Q: What surface does this binder cover on its target, an archaeal YbhB/YbcL family Raf kinase inhibitor-like protein?

The target sequence is: MNSESIYSMRVVSSAFKNEDFIPIKYTCDGQDLSPELEWDLVTNAKSYAIIVEDPDAPGGTFIHWVIYNITTNRLPEGVPRLYKSQYGVQGVNDFGNIGYNGPCPPKTHPPHRYYFYVYAIDTILLEIKNINADKLKSLMEGHGIERGFVMGKYKRK

The starting minibinder, 94 residues long, is: MLSKEELEEKLKEVIEEIFKEMKLPEPEEYEFKYGENNIIVEAKTEEADVRMIVKFQKNKLIMNIRLKDYTEDEPDIYAFRAYLEGDKLEIVEI

Modelled complex:
């Protein structure tokens, strides 16, 4: 994993503040809904992409959400688990599902960190059914303008 | 590398090991869905549903598994990652 430098794009959620715990509503212990997200508009961005990552998962980063070709600077809570909608095009997360699945770390682990990365992209990207995070990152190469994140923590009881 | 039959048997063994560790009755029937870049394996019992996504990386298989356990009043969700390289199998909860 590359060292995280300062990200210029501000990302916020009404559900939790950066470095705070993610409410159970947005996790496998609750309704498993995606949280509301809002970020800065970026000059010359044509679309945005979001990848949600748990770097604390044993064996490597675990992907919780892949969504791209977002043309606004906000997503509401509870984006439907659909391939394509008014909110963008969704890929497959590491649970094998389209869309968002929330934190679900082992009950014996300390809190895991969940990074909601937002990428500003200078074009609309090719739509690919069942795209995963690695392929989306490949499509974004050469098209990224800025990125940012908000991070939440979660521990199961 | 492995024949389809050999591969499917090994994938069943991964799921069987998880069910054994969880003290759940093992599935008797499995569904295999072959995609362009992955294999999805699903199995169900009265006590649990499991779905595994198999990815190929170099000379090993990486598997992400989601299991829904219905033995409690409210279903409980577990996630695992498994690695298979040759005959070496490692399974961790994630």
């Amino acid at each position: 994993m590359n060292s995280e430098s300062i990200y210029s794009m501000r990302v916020v959620s009404s559900a939790f503040k950066n470095e705070d715990f993610i409410p159970i509503k947005y996790t496998c212990d609750g309704q498993d809904l995606s949280p509301e997200l809002e970020w800065d508009l970026v000059t010359n961005a044509k679309s945005y992409a979001i990848i949600v990552e748990d770097p604390d998962a044993p064996g490597g980063t675990f992907i919780h959400w892949v969504i791209y070709n977002i043309t606004t600077n906000r997503l509401p809570e509870g984006v439907p688990r659909l391939y394509k909608s008014q909110y963008g095009v969704q890929g497959v997360n590491d649970f094998g599902n389209i869309g968002y699945n929330g934190p679900c770390p082992p009950k014996t682990h300390p809190p895991h960190r969940y990074y909601f990365y937002v990428y500003a992209i200078d074009t609309i990207l090719l739509e690919i059914k069942n795209i995963n995070a690695d392929k989306l990152k490949s499509l974004m190469e050469g098209h990224g303008i800025e990125r940012g994140f908000v991070m939440g923590k979660y521990k199961r009881k | 590398m492995l024949s389809k039959e050999e591969l499917e048997e090994k994938l069943k063994e991964v799921i069987e090991e998880i069910f054994k560790e969880m003290k759940l009755p093992e599935p008797e029937e499995y569904e295999f869905k072959y995609g362009e870049n992955n294999i999805i394996v699903e199995a169900k019992t009265e006590e649990a549903d499991v779905r595994m996504i198999v990815k190929f990386q170099k000379n090993k298989l990486i598997m992400n598994i989601r299991l829904k356990d219905y033995t409690e009043d409210e279903p409980d969700i577990y996630a695992f990652r498994a690695y298979l390289e040759g005959d070496k199998l490692e399974i961790v909860e994630i």

A: It lays its strands across a patch made mostly of loops, with exposed backbone, aromatic rings, prolines and several charges. All structures and binding outcomes here are computed predictions rather than measurements.

Q: The first design mutates the binder with I53F+E90K. I53, on strand 3, rests against target G96, while E90, on strand 6, has no lasting contact. Is this a predicted improvement?

A: Yes, a large one. F53 spreads over target V92, D94, F95 and G96. Binder R81 settles against target G59 but loses its salt bridge to target D94, and binder Y83 loses its hydrogen bond to target G59. K90 stays off the interface, so the ring's wider coverage is the likelier cause, though neither mutation is tested alone. This design becomes the reference, the best so far, on which further mutations are made.

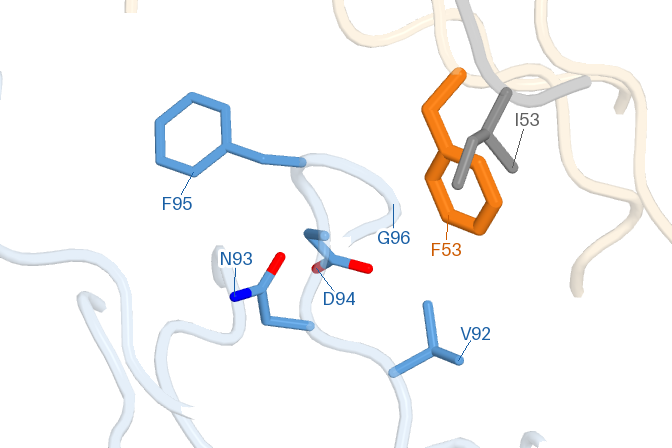
Binder mutation I53F is shown with the old side chain gray, the new one orange and target V92, N93, D94, F95 and G96 blue. Only one of the repeated predictions is pictured each time, with dashes for its possible hydrogen bonds; the text goes by what most predictions agree on, which may be fewer bonds.

Q: Binder I94, in a loop, touches target P58 and F62. After I94D, is the binder expected to attach better?

A: No, far less well. The aspartate keeps target P58 but loses target F62, probably because a short, charged group suits this nonpolar patch poorly.

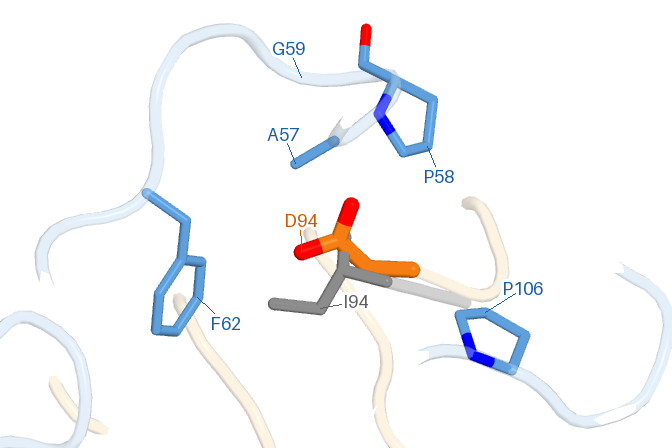
I94D is shown beside target A57, P58, G59, F62 and P106.

Q: Binder loop residue N37 has no stable contact with the target. Does N37D push predicted affinity up or down?

A: Neither, it seems. D37 makes no stable contact either, which may be why the charge is tolerated. The reference stays.

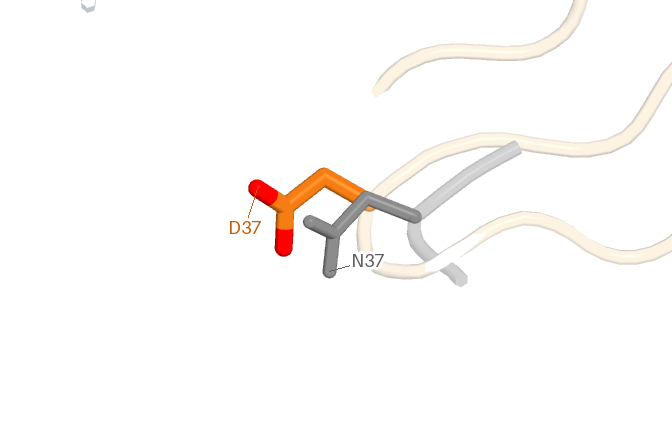
N37D is shown with no target residue near enough to draw.

Q: On binder strand 4, R66 forms a salt bridge with target D32 and leans on target F95. On strand 5, R81 hydrogen-bonds to the backbone of target P58, G59 and G60. Does R66K+R81G leave affinity intact?

A: No, predicted affinity drops steeply, and the binder cannot be placed reliably. Glycine has no side chain to make R81's bonds and tends to destabilize strands, but either mutation could contribute.

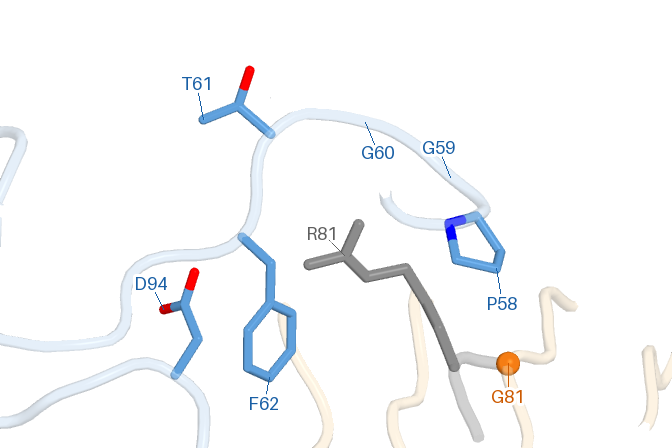
R81G is shown with target P58 through F62 and target D94.

Q: Binder I77, on strand 5, contacts target C104 and hydrogen-bonds through its backbone to target R156. Does I77L undermine what the reference does well?

A: Yes, modelled binding weakens. L77 keeps the backbone bond but meets target C28 in place of target C104. Isoleucine, branched nearer the backbone, may suit both the strand and this spot better.

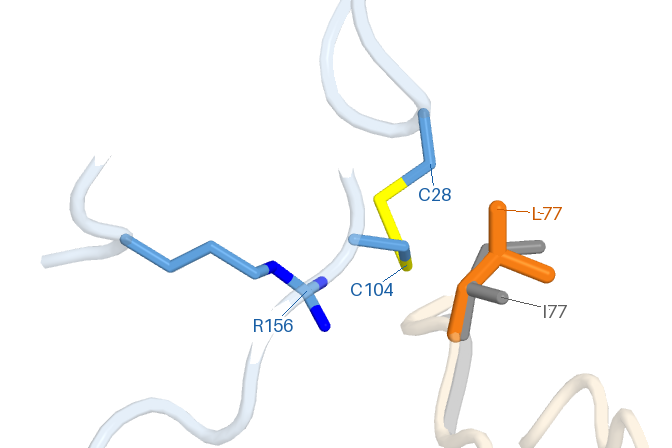
I77L is shown near target C28, C104 and R156.

Q: R66Y+Y83D replaces the arginine at target D32 and F95, plus a strand 5 tyrosine that only grazes target G59. What does it do to affinity?

A: It lowers predicted affinity sharply, leaving no trustworthy arrangement of the complex. Losing a positive charge and adding a negative one may be unfavorable near the target's aspartates, but the mutations' effects cannot be separated.

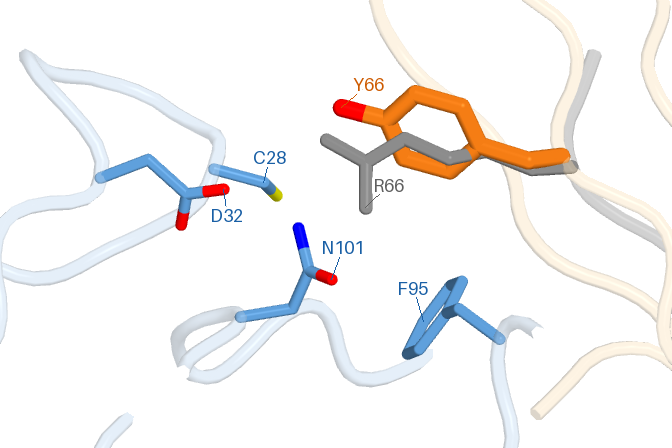
R66Y is shown among target C28, D32, F95 and N101.

Q: Binder R51, on strand 3, hydrogen-bonds to target N97 and the backbone of target G96. Is R51H predicted to improve on the reference?

A: No, it is roughly equal and is not kept. H51 bonds to the backbone of target F95 instead, which may offset the lost bonds.

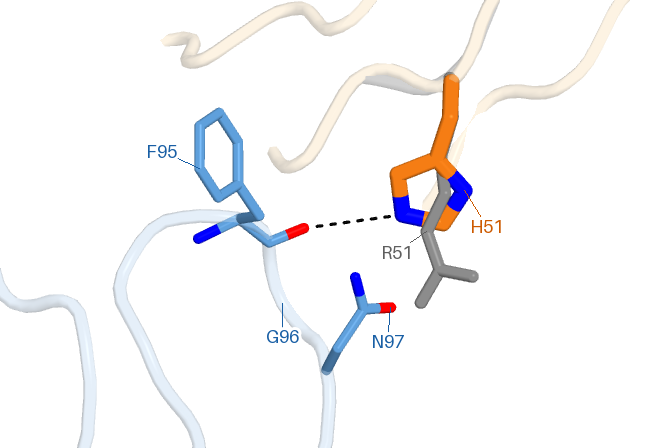
R51H is shown beside target F95, G96 and N97.

Q: Binder F53 covers target V92, D94, F95 and G96. Binder D76, on strand 5, pairs with target K107 and R156 but sits near the like charge of target D29. After F53V+D76I, does the binder attach better?

A: No, far less well in the prediction. V53 reaches only target G96, and I76 merely brushes the two basic residues. Lost ring coverage and lost salt bridges are both plausible causes.

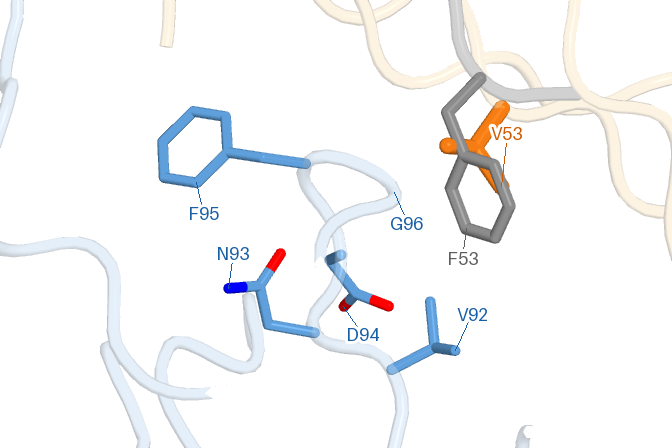
F53V is shown against target V92 through G96.

Q: I94F changes the binder isoleucine that meets target P58 and F62. Does it push affinity up or down?

A: Down, by a large predicted margin. F94 keeps both partners and adds target A57 and P106, but binder R81 loses its hold on target G59. The bulkier ring may disturb the neighboring fit despite touching more surface.

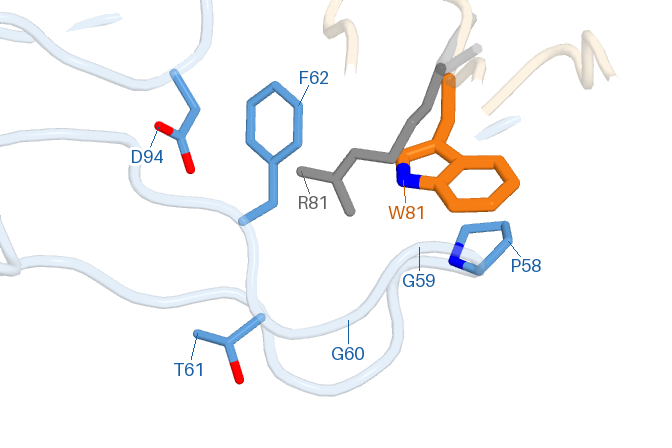
R81W is shown with target P58 through F62 and target D94.

Q: That skips the design just before I94F, F53M+R81W, made from the same reference. It replaces the ring lying over target V92, D94, F95 and G96, and the arginine bonded to target P58, G59 and G60. Does it leave affinity intact?

A: No, computed affinity falls heavily, and no dependable binding position emerges. Methionine lacks the flat ring, and tryptophan cannot reproduce arginine's spread of hydrogen bonds, so either could be responsible. Neither this design nor I94F is kept.

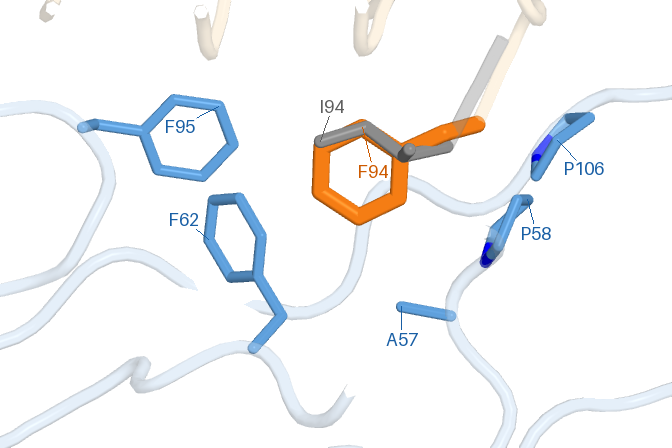
I94F is shown among target A57, P58, F62, F95 and P106.

Q: R51K shortens the binder side chain that bonds to target G96 and N97. Does it undermine the reference?

A: No, it is predicted to build on it, and becomes the new reference. K51 makes the same hydrogen bonds, so the contacts do not explain the gain.

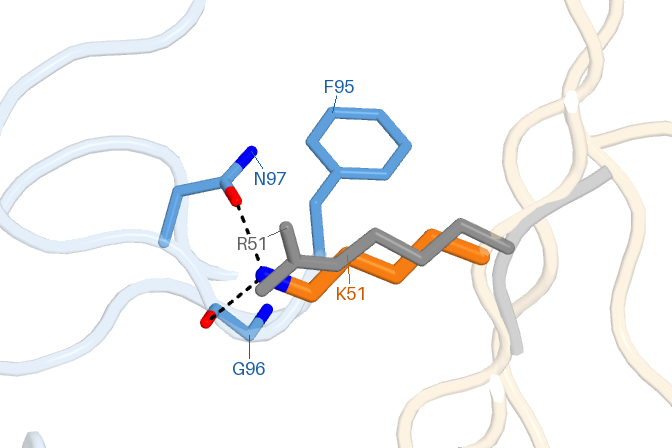
R51K is shown beside target F95, G96 and N97.

Q: Binder N64, on strand 4, sits against target F62 and hydrogen-bonds to the backbone of target D94. What does N64E do to affinity?

A: It greatly lowers modelled affinity. E64 touches both residues but loses the hydrogen bond and brings negative charge close to target D94, so repulsion is a likely cause. Binder R66, A79 and R81 also lose contacts.

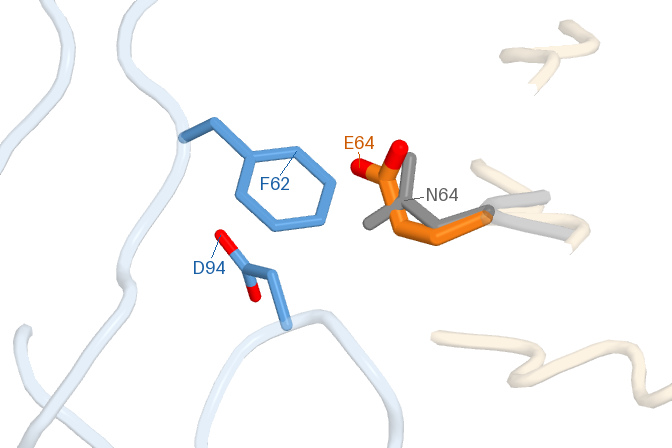
N64E is shown next to target F62 and D94.

Q: Binder A79, on strand 5, touches target F95. Is A79N a predicted improvement?

A: Yes, and it becomes the reference. N79 trades that contact for a hydrogen bond to the backbone of target C104. The bond apparently outweighs the loss of binder R66's salt bridge to target D32 and a contact between binder I77 and target C28.

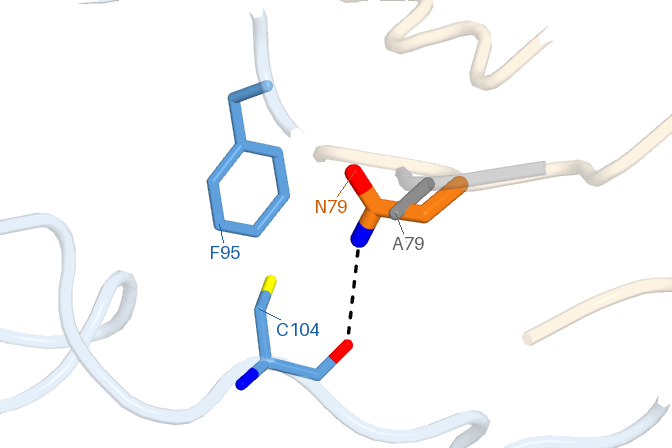
A79N is shown with target F95 and C104.

Q: Binder K51 bonds to target G96 and N97, and binder R66 now just rests on target F95. After K51D+R66K, is the binder expected to attach better?

A: No, less well. Neither new residue holds a lasting contact. Aspartate cannot donate lysine's hydrogen bonds, and lysine lacks arginine's flat end for lying against a ring, so both may contribute.

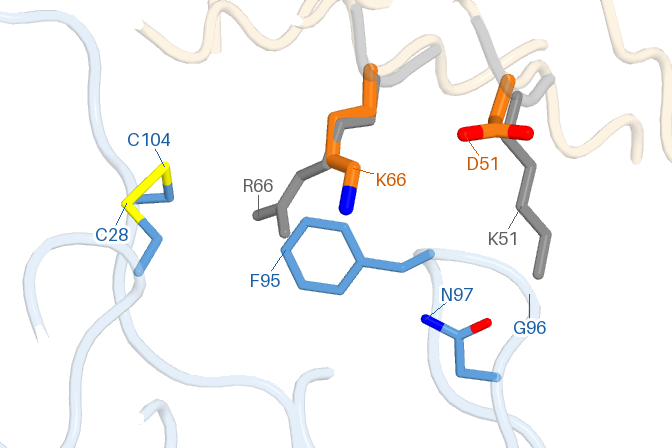
K51D+R66K is shown with target C28, F95, G96, N97 and C104.

Q: R66V+I94E alters the binder's contact with target F95 and its contacts with target P58 and F62. Does affinity go up or down?

A: Far down, as computed. V66 still meets target F95, but E94 touches only target A57, and binder R81 loses its bond to target P58. Charge on the nonpolar patch is a likely cause, as with I94D, though R66V may share the blame.

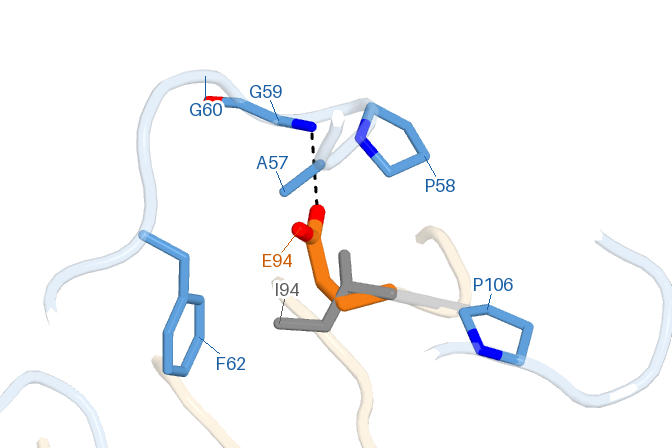
I94E is shown near target A57, P58, G59, G60, F62 and P106.

Q: I94W puts a large, uncharged ring where isoleucine meets target P58 and F62. Does it leave affinity intact?

A: No, predicted affinity drops a long way. W94 retains only target P58, suggesting that it is too bulky to fit as isoleucine does.

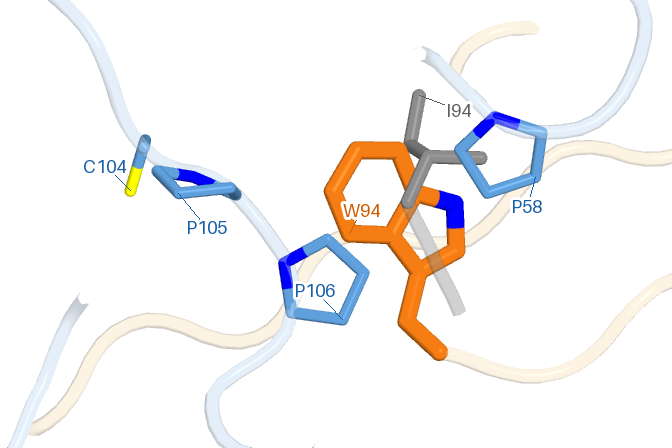
I94W is shown with the old binder overlaid on the new pose, near target P58, C104, P105 and P106.

Q: N64F removes the binder amide that touches target F62 and bonds to target D94. Does it undermine the reference?

A: Yes, modelled binding is weaker. F64 lies against target F62 and F95 but cannot make the hydrogen bond, while binder K51 loses target G96 and binder F53 loses target D94. A small polar group seems to fit better here.

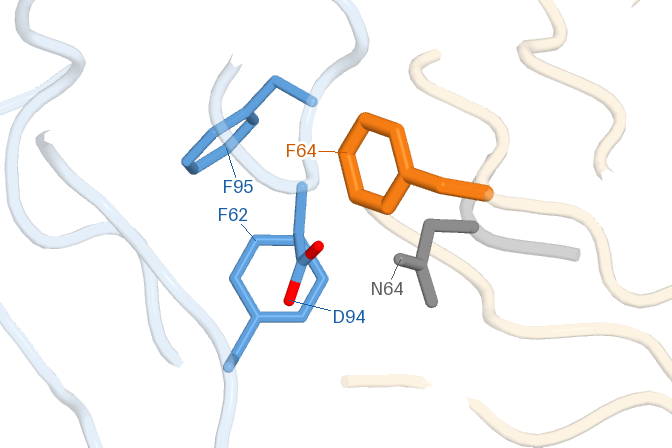
N64F is shown beside target F62, D94 and F95.

Q: Which design is best overall?

A: The one carrying I53F+E90K+R51K+A79N, which has a confidently modelled interface and is predicted to bind far better than the start.

Its sequence is: MLSKEELEEKLKEVIEEIFKEMKLPEPEEYEFKYGENNIIVEAKTEEADVKMFVKFQKNKLIMNIRLKDYTEDEPDIYNFRAYLEGDKLKIVEI

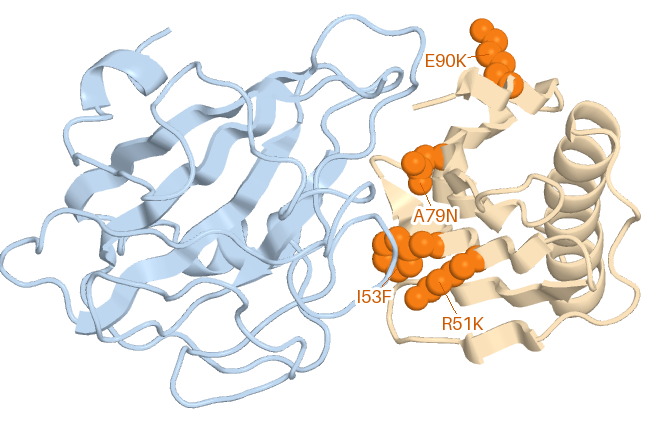
The whole final complex is shown with the target pale blue, the binder pale orange and side chains that differ from the start as orange spheres.

Q: What does this target want from a binder?

A: The predictions favor hydrogen-bond donors aimed at its loop backbone: K51 at target G96, N64 at target D94, N79 at target C104 and R81 at target P58 through G60. They also favor nonpolar side chains of a particular shape, with isoleucine at binder positions 77 and 94 and probably phenylalanine at 53.

The best design also keeps R66 against target F95, K55 paired with target D94, and D76 paired with target K107 and R156, although none of these three, nor R81, is tested alone. The predictions disfavor acids or large rings at binder positions 64 and 94, even when a ring touches more of the target.